# A nanobody against the putative N-acetyltransferase YafP

This site on bacterial YafP posed a problem of mixed chemistry. Aspartates and arginines lay close together around a short helix, beside strands bearing both charged and hydrophobic side chains, so a binder had to cover nonpolar surface without stranding charges. Every structure and binding outcome here was computed, not measured.

Target sequence: MNALPTIRRIRPDDLPAVIDLFRDTVRRVNARDYSHEQVTTWAPDEVDPARWATILDPSRFAVVAESDGLLAGFADLEPDGHVDRFFVHADRQRSGVGRALMTALLAEAARLALPRVFSEVSITARPFFESQGFAVLAEQQVLVRGVTFTNYRMELLLKSST

Starting nanobody: EVQLLESGGGEVQPGGSLRLSCAASGFTISDYYMSWYRQAPGKQREWVSTILRGGRTNYAESVKGRFTISRDNAKNTLYLQMSSLRAEDTAVYYCAKYNKDGVGSLGYTRSWGQGTLVTVKP

Numbering ran sequentially along each chain, without an antibody scheme. All substitutions were in the nanobody, each made on the best design so far, the template.

## CDR3 and its surroundings

What G104K did in CDR3, basically, was sharply reduce predicted binding. The backbone of Gly104 had hydrogen-bonded to target Arg51, whereas the variant could not be placed reliably. The loop may have needed glycine's small size or flexibility. The template was kept.

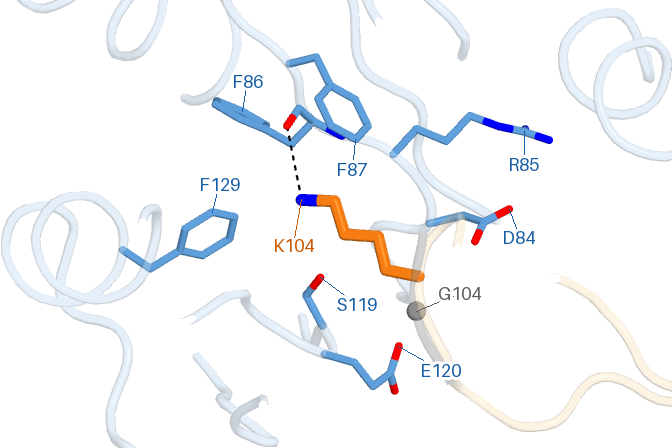
G104K near target Asp84, Arg85 and Glu120, with the old residue gray, the new one orange and target residues blue. Each close-up shows one of several predicted models, with close polar atoms joined by dashes; only those that persist from model to model count as bonds in the text.

Under G104R and Y108R, both in CDR3, the modelled interface became far weaker, and neither was retained. Gly104 and Tyr108 had both contacted target Arg51, so added positive charge there was plausibly unwelcome. The pose was too uncertain to show this, and neither substitution could be blamed alone.

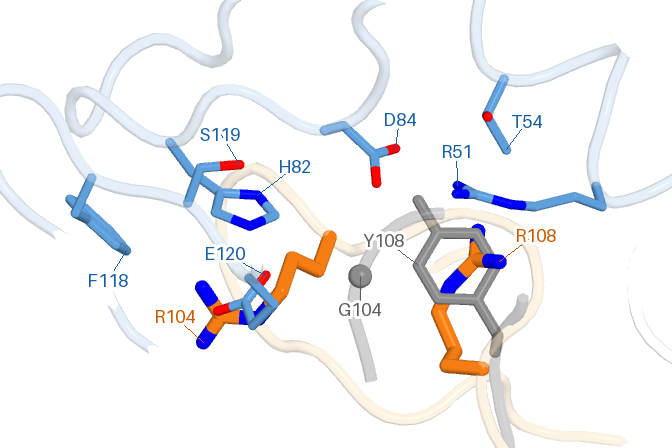
G104R and Y108R overlaid on the template's pose, near target Arg51, Asp84 and Glu120.

Logged K100L in CDR3. Predicted affinity for the target: greatly worsened. Lys100 had only grazed target Glu78, and with leucine no dependable binding geometry emerged. Such a faint contact did not explain so large a loss. The starting design remained the template.

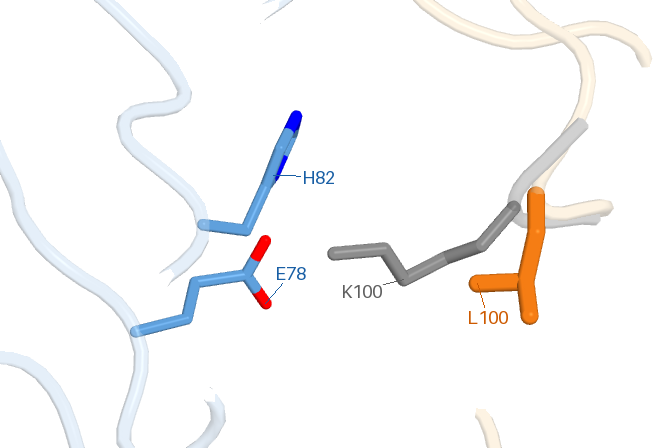
K100L overlaid on the template's pose, near target Glu78 and His82.

## The target helix and neighbouring strands

What R110Y did, late in CDR3, was boost predicted binding. Arg110 had formed a salt bridge with target Asp48, just before the helix; Tyr110 both hydrogen-bonded to that aspartate and packed against it. The ring perhaps offered a closer fit while the hydroxyl still satisfied the carboxylate. Elsewhere, binder Lys100 gained a salt bridge to target Asp80, and binder Gly104 lost its bond to target Arg51. This variant became the template.

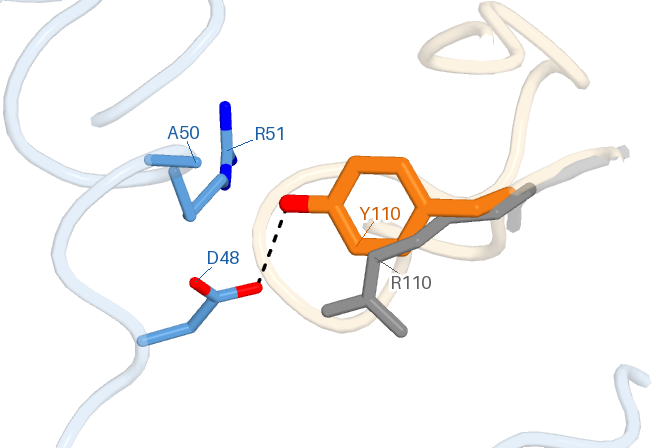
R110Y beside target Asp48, Ala50 and Arg51.

Under N58V in CDR2 and V103G in CDR3, the computed interface became stronger, and both were carried forward. Val58 rested against target Ala53, a nonpolar match that asparagine had only brushed. Gly103 gave up packing on target Val142 but kept the backbone hydrogen bond to target Asn151, which required no side chain. Framework Tyr37 also gained contact with target Ala50. Either substitution could have supplied the benefit.

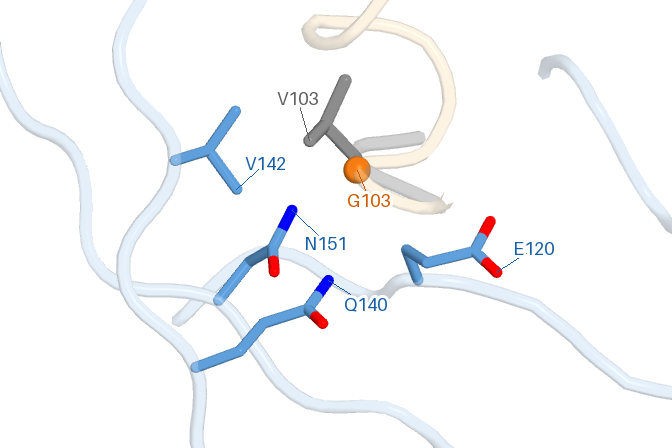
V103G near target Gln140, Val142 and Asn151.

Logged Y33L, G54T and Y98S, one in each CDR. Expected affinity: worsened, so the template stood. Tyr33 had packed on target Thr54 and Asp57 and hydrogen-bonded to Asp57 and Arg60; leucine, lacking a hydroxyl, lay against target Ala50 instead. Ser98 lost tyrosine's packing and hydrogen bond with target Arg51, while the new threonine merely skimmed target Asp57 and Ser59. Binder Arg53 also lost its bonds to those two residues. The thinning of this polar network probably mattered.

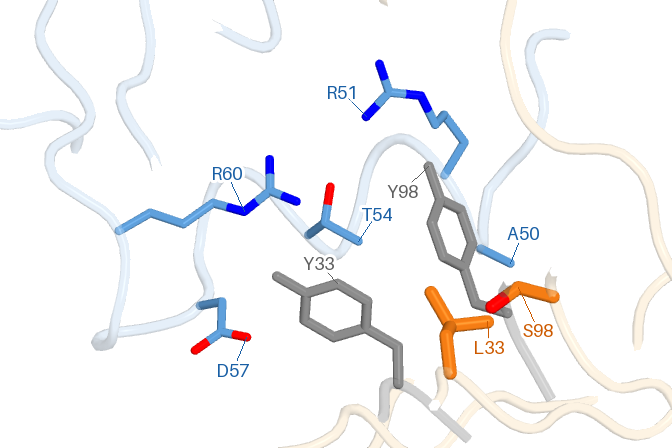
Y33L and Y98S near target Ala50, Arg51, Asp57 and Arg60.

What I29V, V58K and G103V did together was reduce predicted binding, and all were dropped. CDR1 position 29 had no lasting target contact either way. Lys58 loosened the packing on target Ala53, while Val103 recovered contact with target Val142. This result again favored pairing Val58 with Gly103, without separating their contributions.

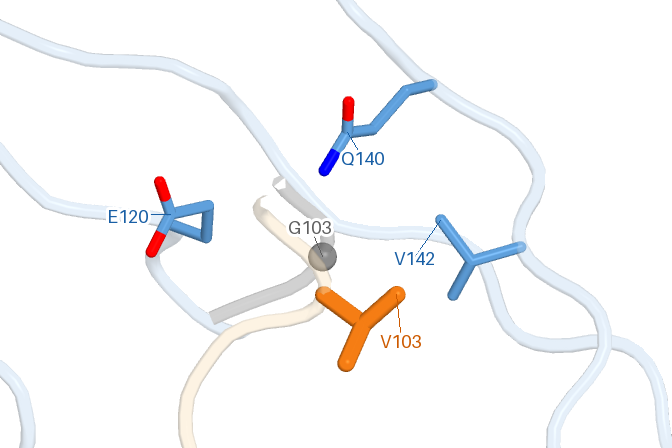
G103V near target Glu120, Gln140 and Val142.

## The target's Asp57 loop and aromatic pocket

Under R53I and G54S in CDR2 and S105F in CDR3, the modelled interface became stronger, giving a new template. Binder Arg53 had formed salt bridges with target Asp57 and Glu78 and a hydrogen bond with Ser59, but sat near the like charge of target Arg60. Ile53 removed that charge and bonded to Asp57 through its backbone. Ser54 added a hydrogen bond to the same aspartate, where glycine had made no stable contact. Phe105 replaced serine's glancing contacts with packing against target Phe22, Arg51, Trp52, Asp84 and Arg85. The gain belonged to the group as a whole.

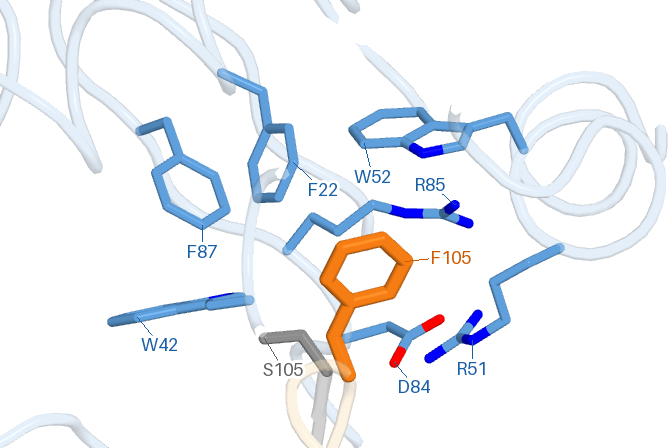
S105F among target Phe22, Arg51, Trp52, Asp84 and Arg85.

Logged Y33W in CDR1 and Y110K in CDR3. Predicted affinity: much worsened, and the pair was discarded. Trp33 kept a hydrogen bond to target Asp57 but lost the one to Arg60, consistent with an indole NH that can donate but, unlike a hydroxyl, cannot accept. Lys110 traded tyrosine's packing and hydrogen bond at target Asp48 for a salt bridge, resembling the earlier arginine. Both exchanges may have hurt.

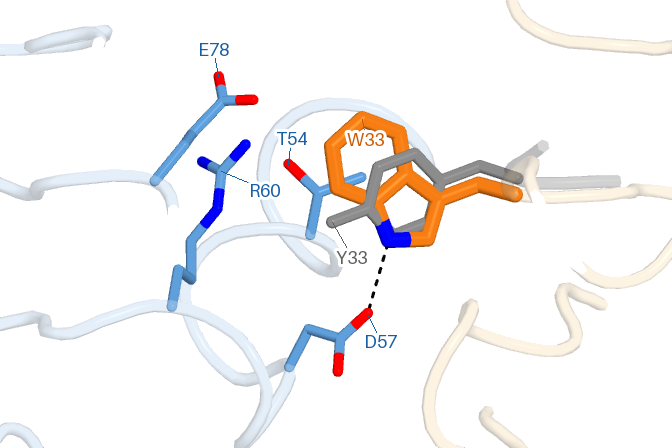
Y33W beside target Thr54, Asp57 and Arg60.

What L52Y in CDR2 and Y110H in CDR3 did was cut computed binding steeply. Leu52 had packed on target Ala53 and Asp57; the larger tyrosine bonded to the Ala53 backbone and leaned on target Thr54 and Asp57. His110 scarcely reached target Asp48. The pose shifted, and binder Ile53 and Arg56 lost hydrogen bonds, suggesting that extra bulk, a weakened anchor or both had unseated the nanobody. The template stayed.

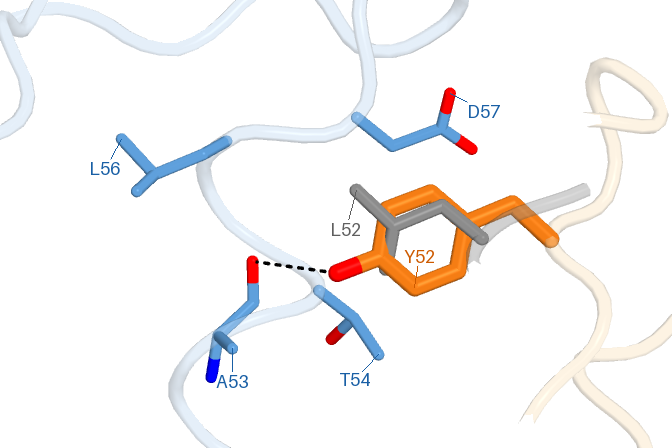
L52Y near target Ala53, Thr54, Leu56 and Asp57.

## The CDR3 tip

Under F105P, the predicted interface became neither clearly stronger nor weaker, and Phe105 was kept. Proline exchanged the ring's broad packing for contact with target Glu120. Meanwhile, binder Gly104 gained a backbone hydrogen bond to that glutamate, and binder Lys100 engaged target His82. These additions may have compensated.

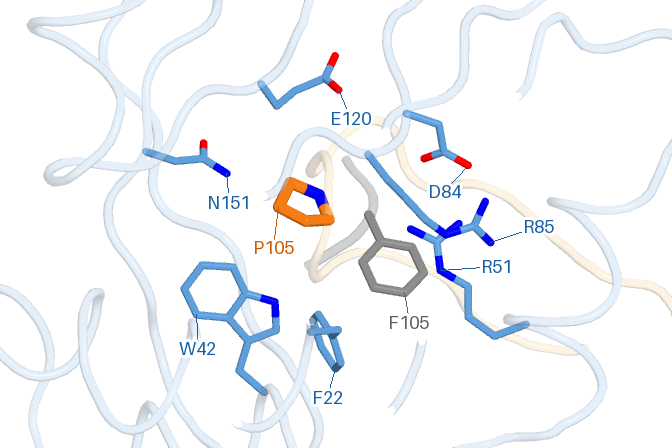
F105P near target Phe22, Arg51, Asp84 and Glu120.

Logged G102Q, F105N and Y108K. Modelled affinity: worsened, leaving the template unchanged. Gln102 preserved the backbone bond to target Gln140. Asn105 replaced the ring's contacts with hydrogen bonds to target Trp42 and Arg51 and packing on Phe87. Lys108 gained a salt bridge to target Asp84 but put positive charge against target Arg51, where tyrosine had been neutral. Repulsion was one possible cause; binder Leu106 also lost contact with target Val144.

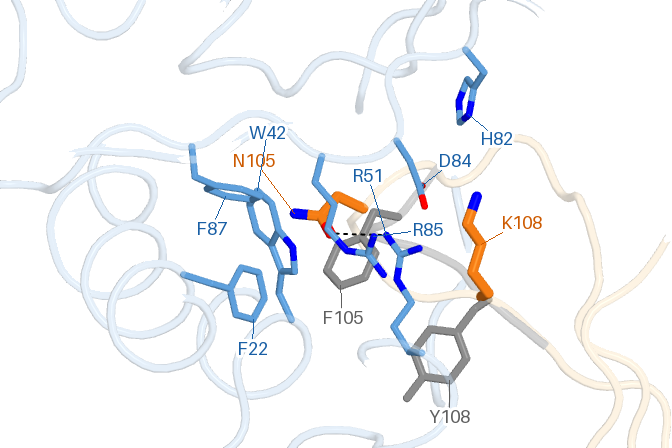
F105N and Y108K near target Trp42, Arg51, Asp84 and Phe87.

What F105G did, basically, was leave predicted binding about as it was. Glycine only brushed target Arg51 and Asp84, but, as with proline, binder Gly104 bonded to target Glu120 and binder Lys100 to target His82. The loop apparently had an alternative to aromatic packing. Phe105 stayed in the template.

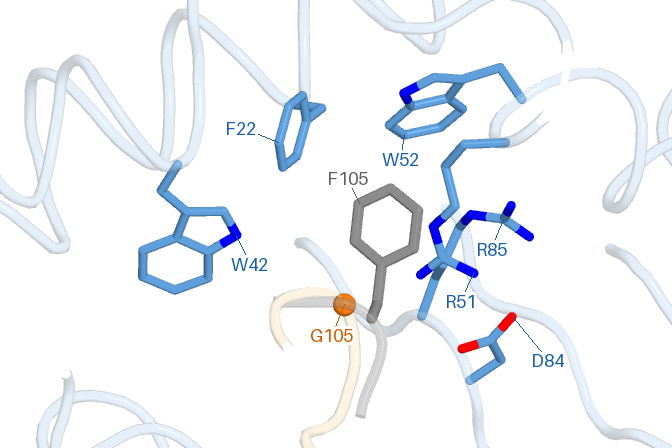
F105G among target Phe22, Arg51, Trp52 and Asp84.

## CDR2 and the base of CDR3

Under S54T in CDR2, the computed interface became far weaker, so serine was retained. Threonine packed on target Pro58 and Ser59 instead of hydrogen-bonding to Asp57, and binder Ile53 lost its backbone bond to that aspartate too. The added methyl group probably disturbed a closely fitted turn.

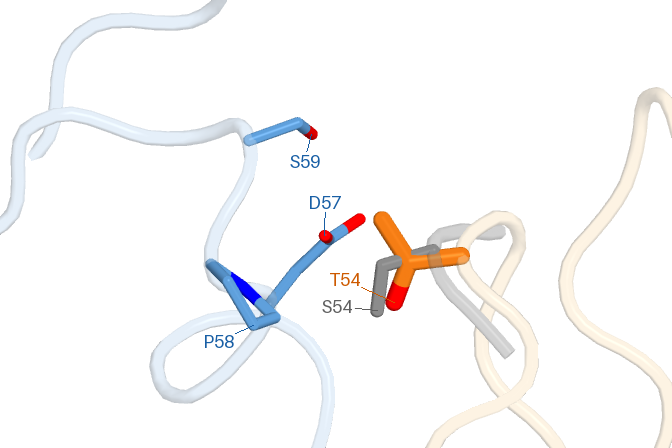
S54T beside target Asp57, Pro58 and Ser59.

Logged Y98M at the base of CDR3. Predicted affinity: improved, and the substitution was adopted. Tyr98 had packed on and hydrogen-bonded to target Arg51, whereas methionine lay along target Ala50, Arg51 and Thr54. Its flexible nonpolar chain seemed to follow the helix better than a rigid ring. Binder Tyr108 also gained a hydrogen bond to target Asp48, although binder Lys100 lost its salt bridge to target Glu78.

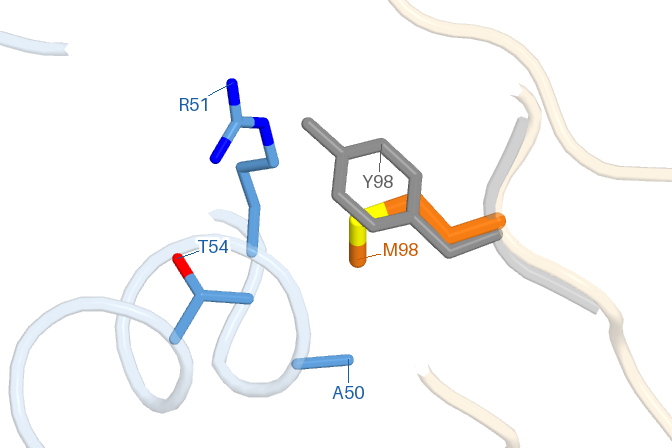
Y98M beside target Ala50, Arg51 and Thr54.

## The whole interface

The best design combined R53I, G54S, N58V, Y98M, V103G, S105F and R110Y. It was predicted to bind far better than the starting nanobody, with a confidently modelled interface.

Final nanobody: EVQLLESGGGEVQPGGSLRLSCAASGFTISDYYMSWYRQAPGKQREWVSTILISGRTVYAESVKGRFTISRDNAKNTLYLQMSSLRAEDTAVYYCAKMNKDGGGFLGYTYSWGQGTLVTVKP

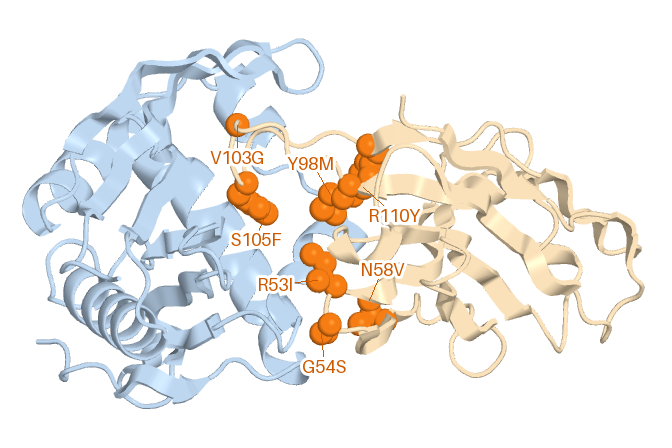
The final complex, with the target pale blue, the binder pale orange and side chains that differ from the start as orange spheres.

The predictions favored neutral hydrogen-bonding partners for the target's aspartates: binder Tyr33, Ser54 and the Ile53 backbone around Asp57, and binder Tyr37, Tyr108 and Tyr110 around Asp48. Along the target helix they favored nonpolar side chains, as in binder Trp47, Leu52 and Met98. The target strands were held by the backbones of binder Gly102 and Gly103, the latter favored together with Val58, and by hydrophobic Leu106. Binder position 105 accepted phenylalanine, proline or glycine.

The clearest things to avoid in the binder were lysine at 104, leucine at 100 and threonine at 54. Combined substitutions also argued, less directly, against replacing Tyr33 or Tyr110, enlarging Leu52, or bringing positive charge near target Arg51.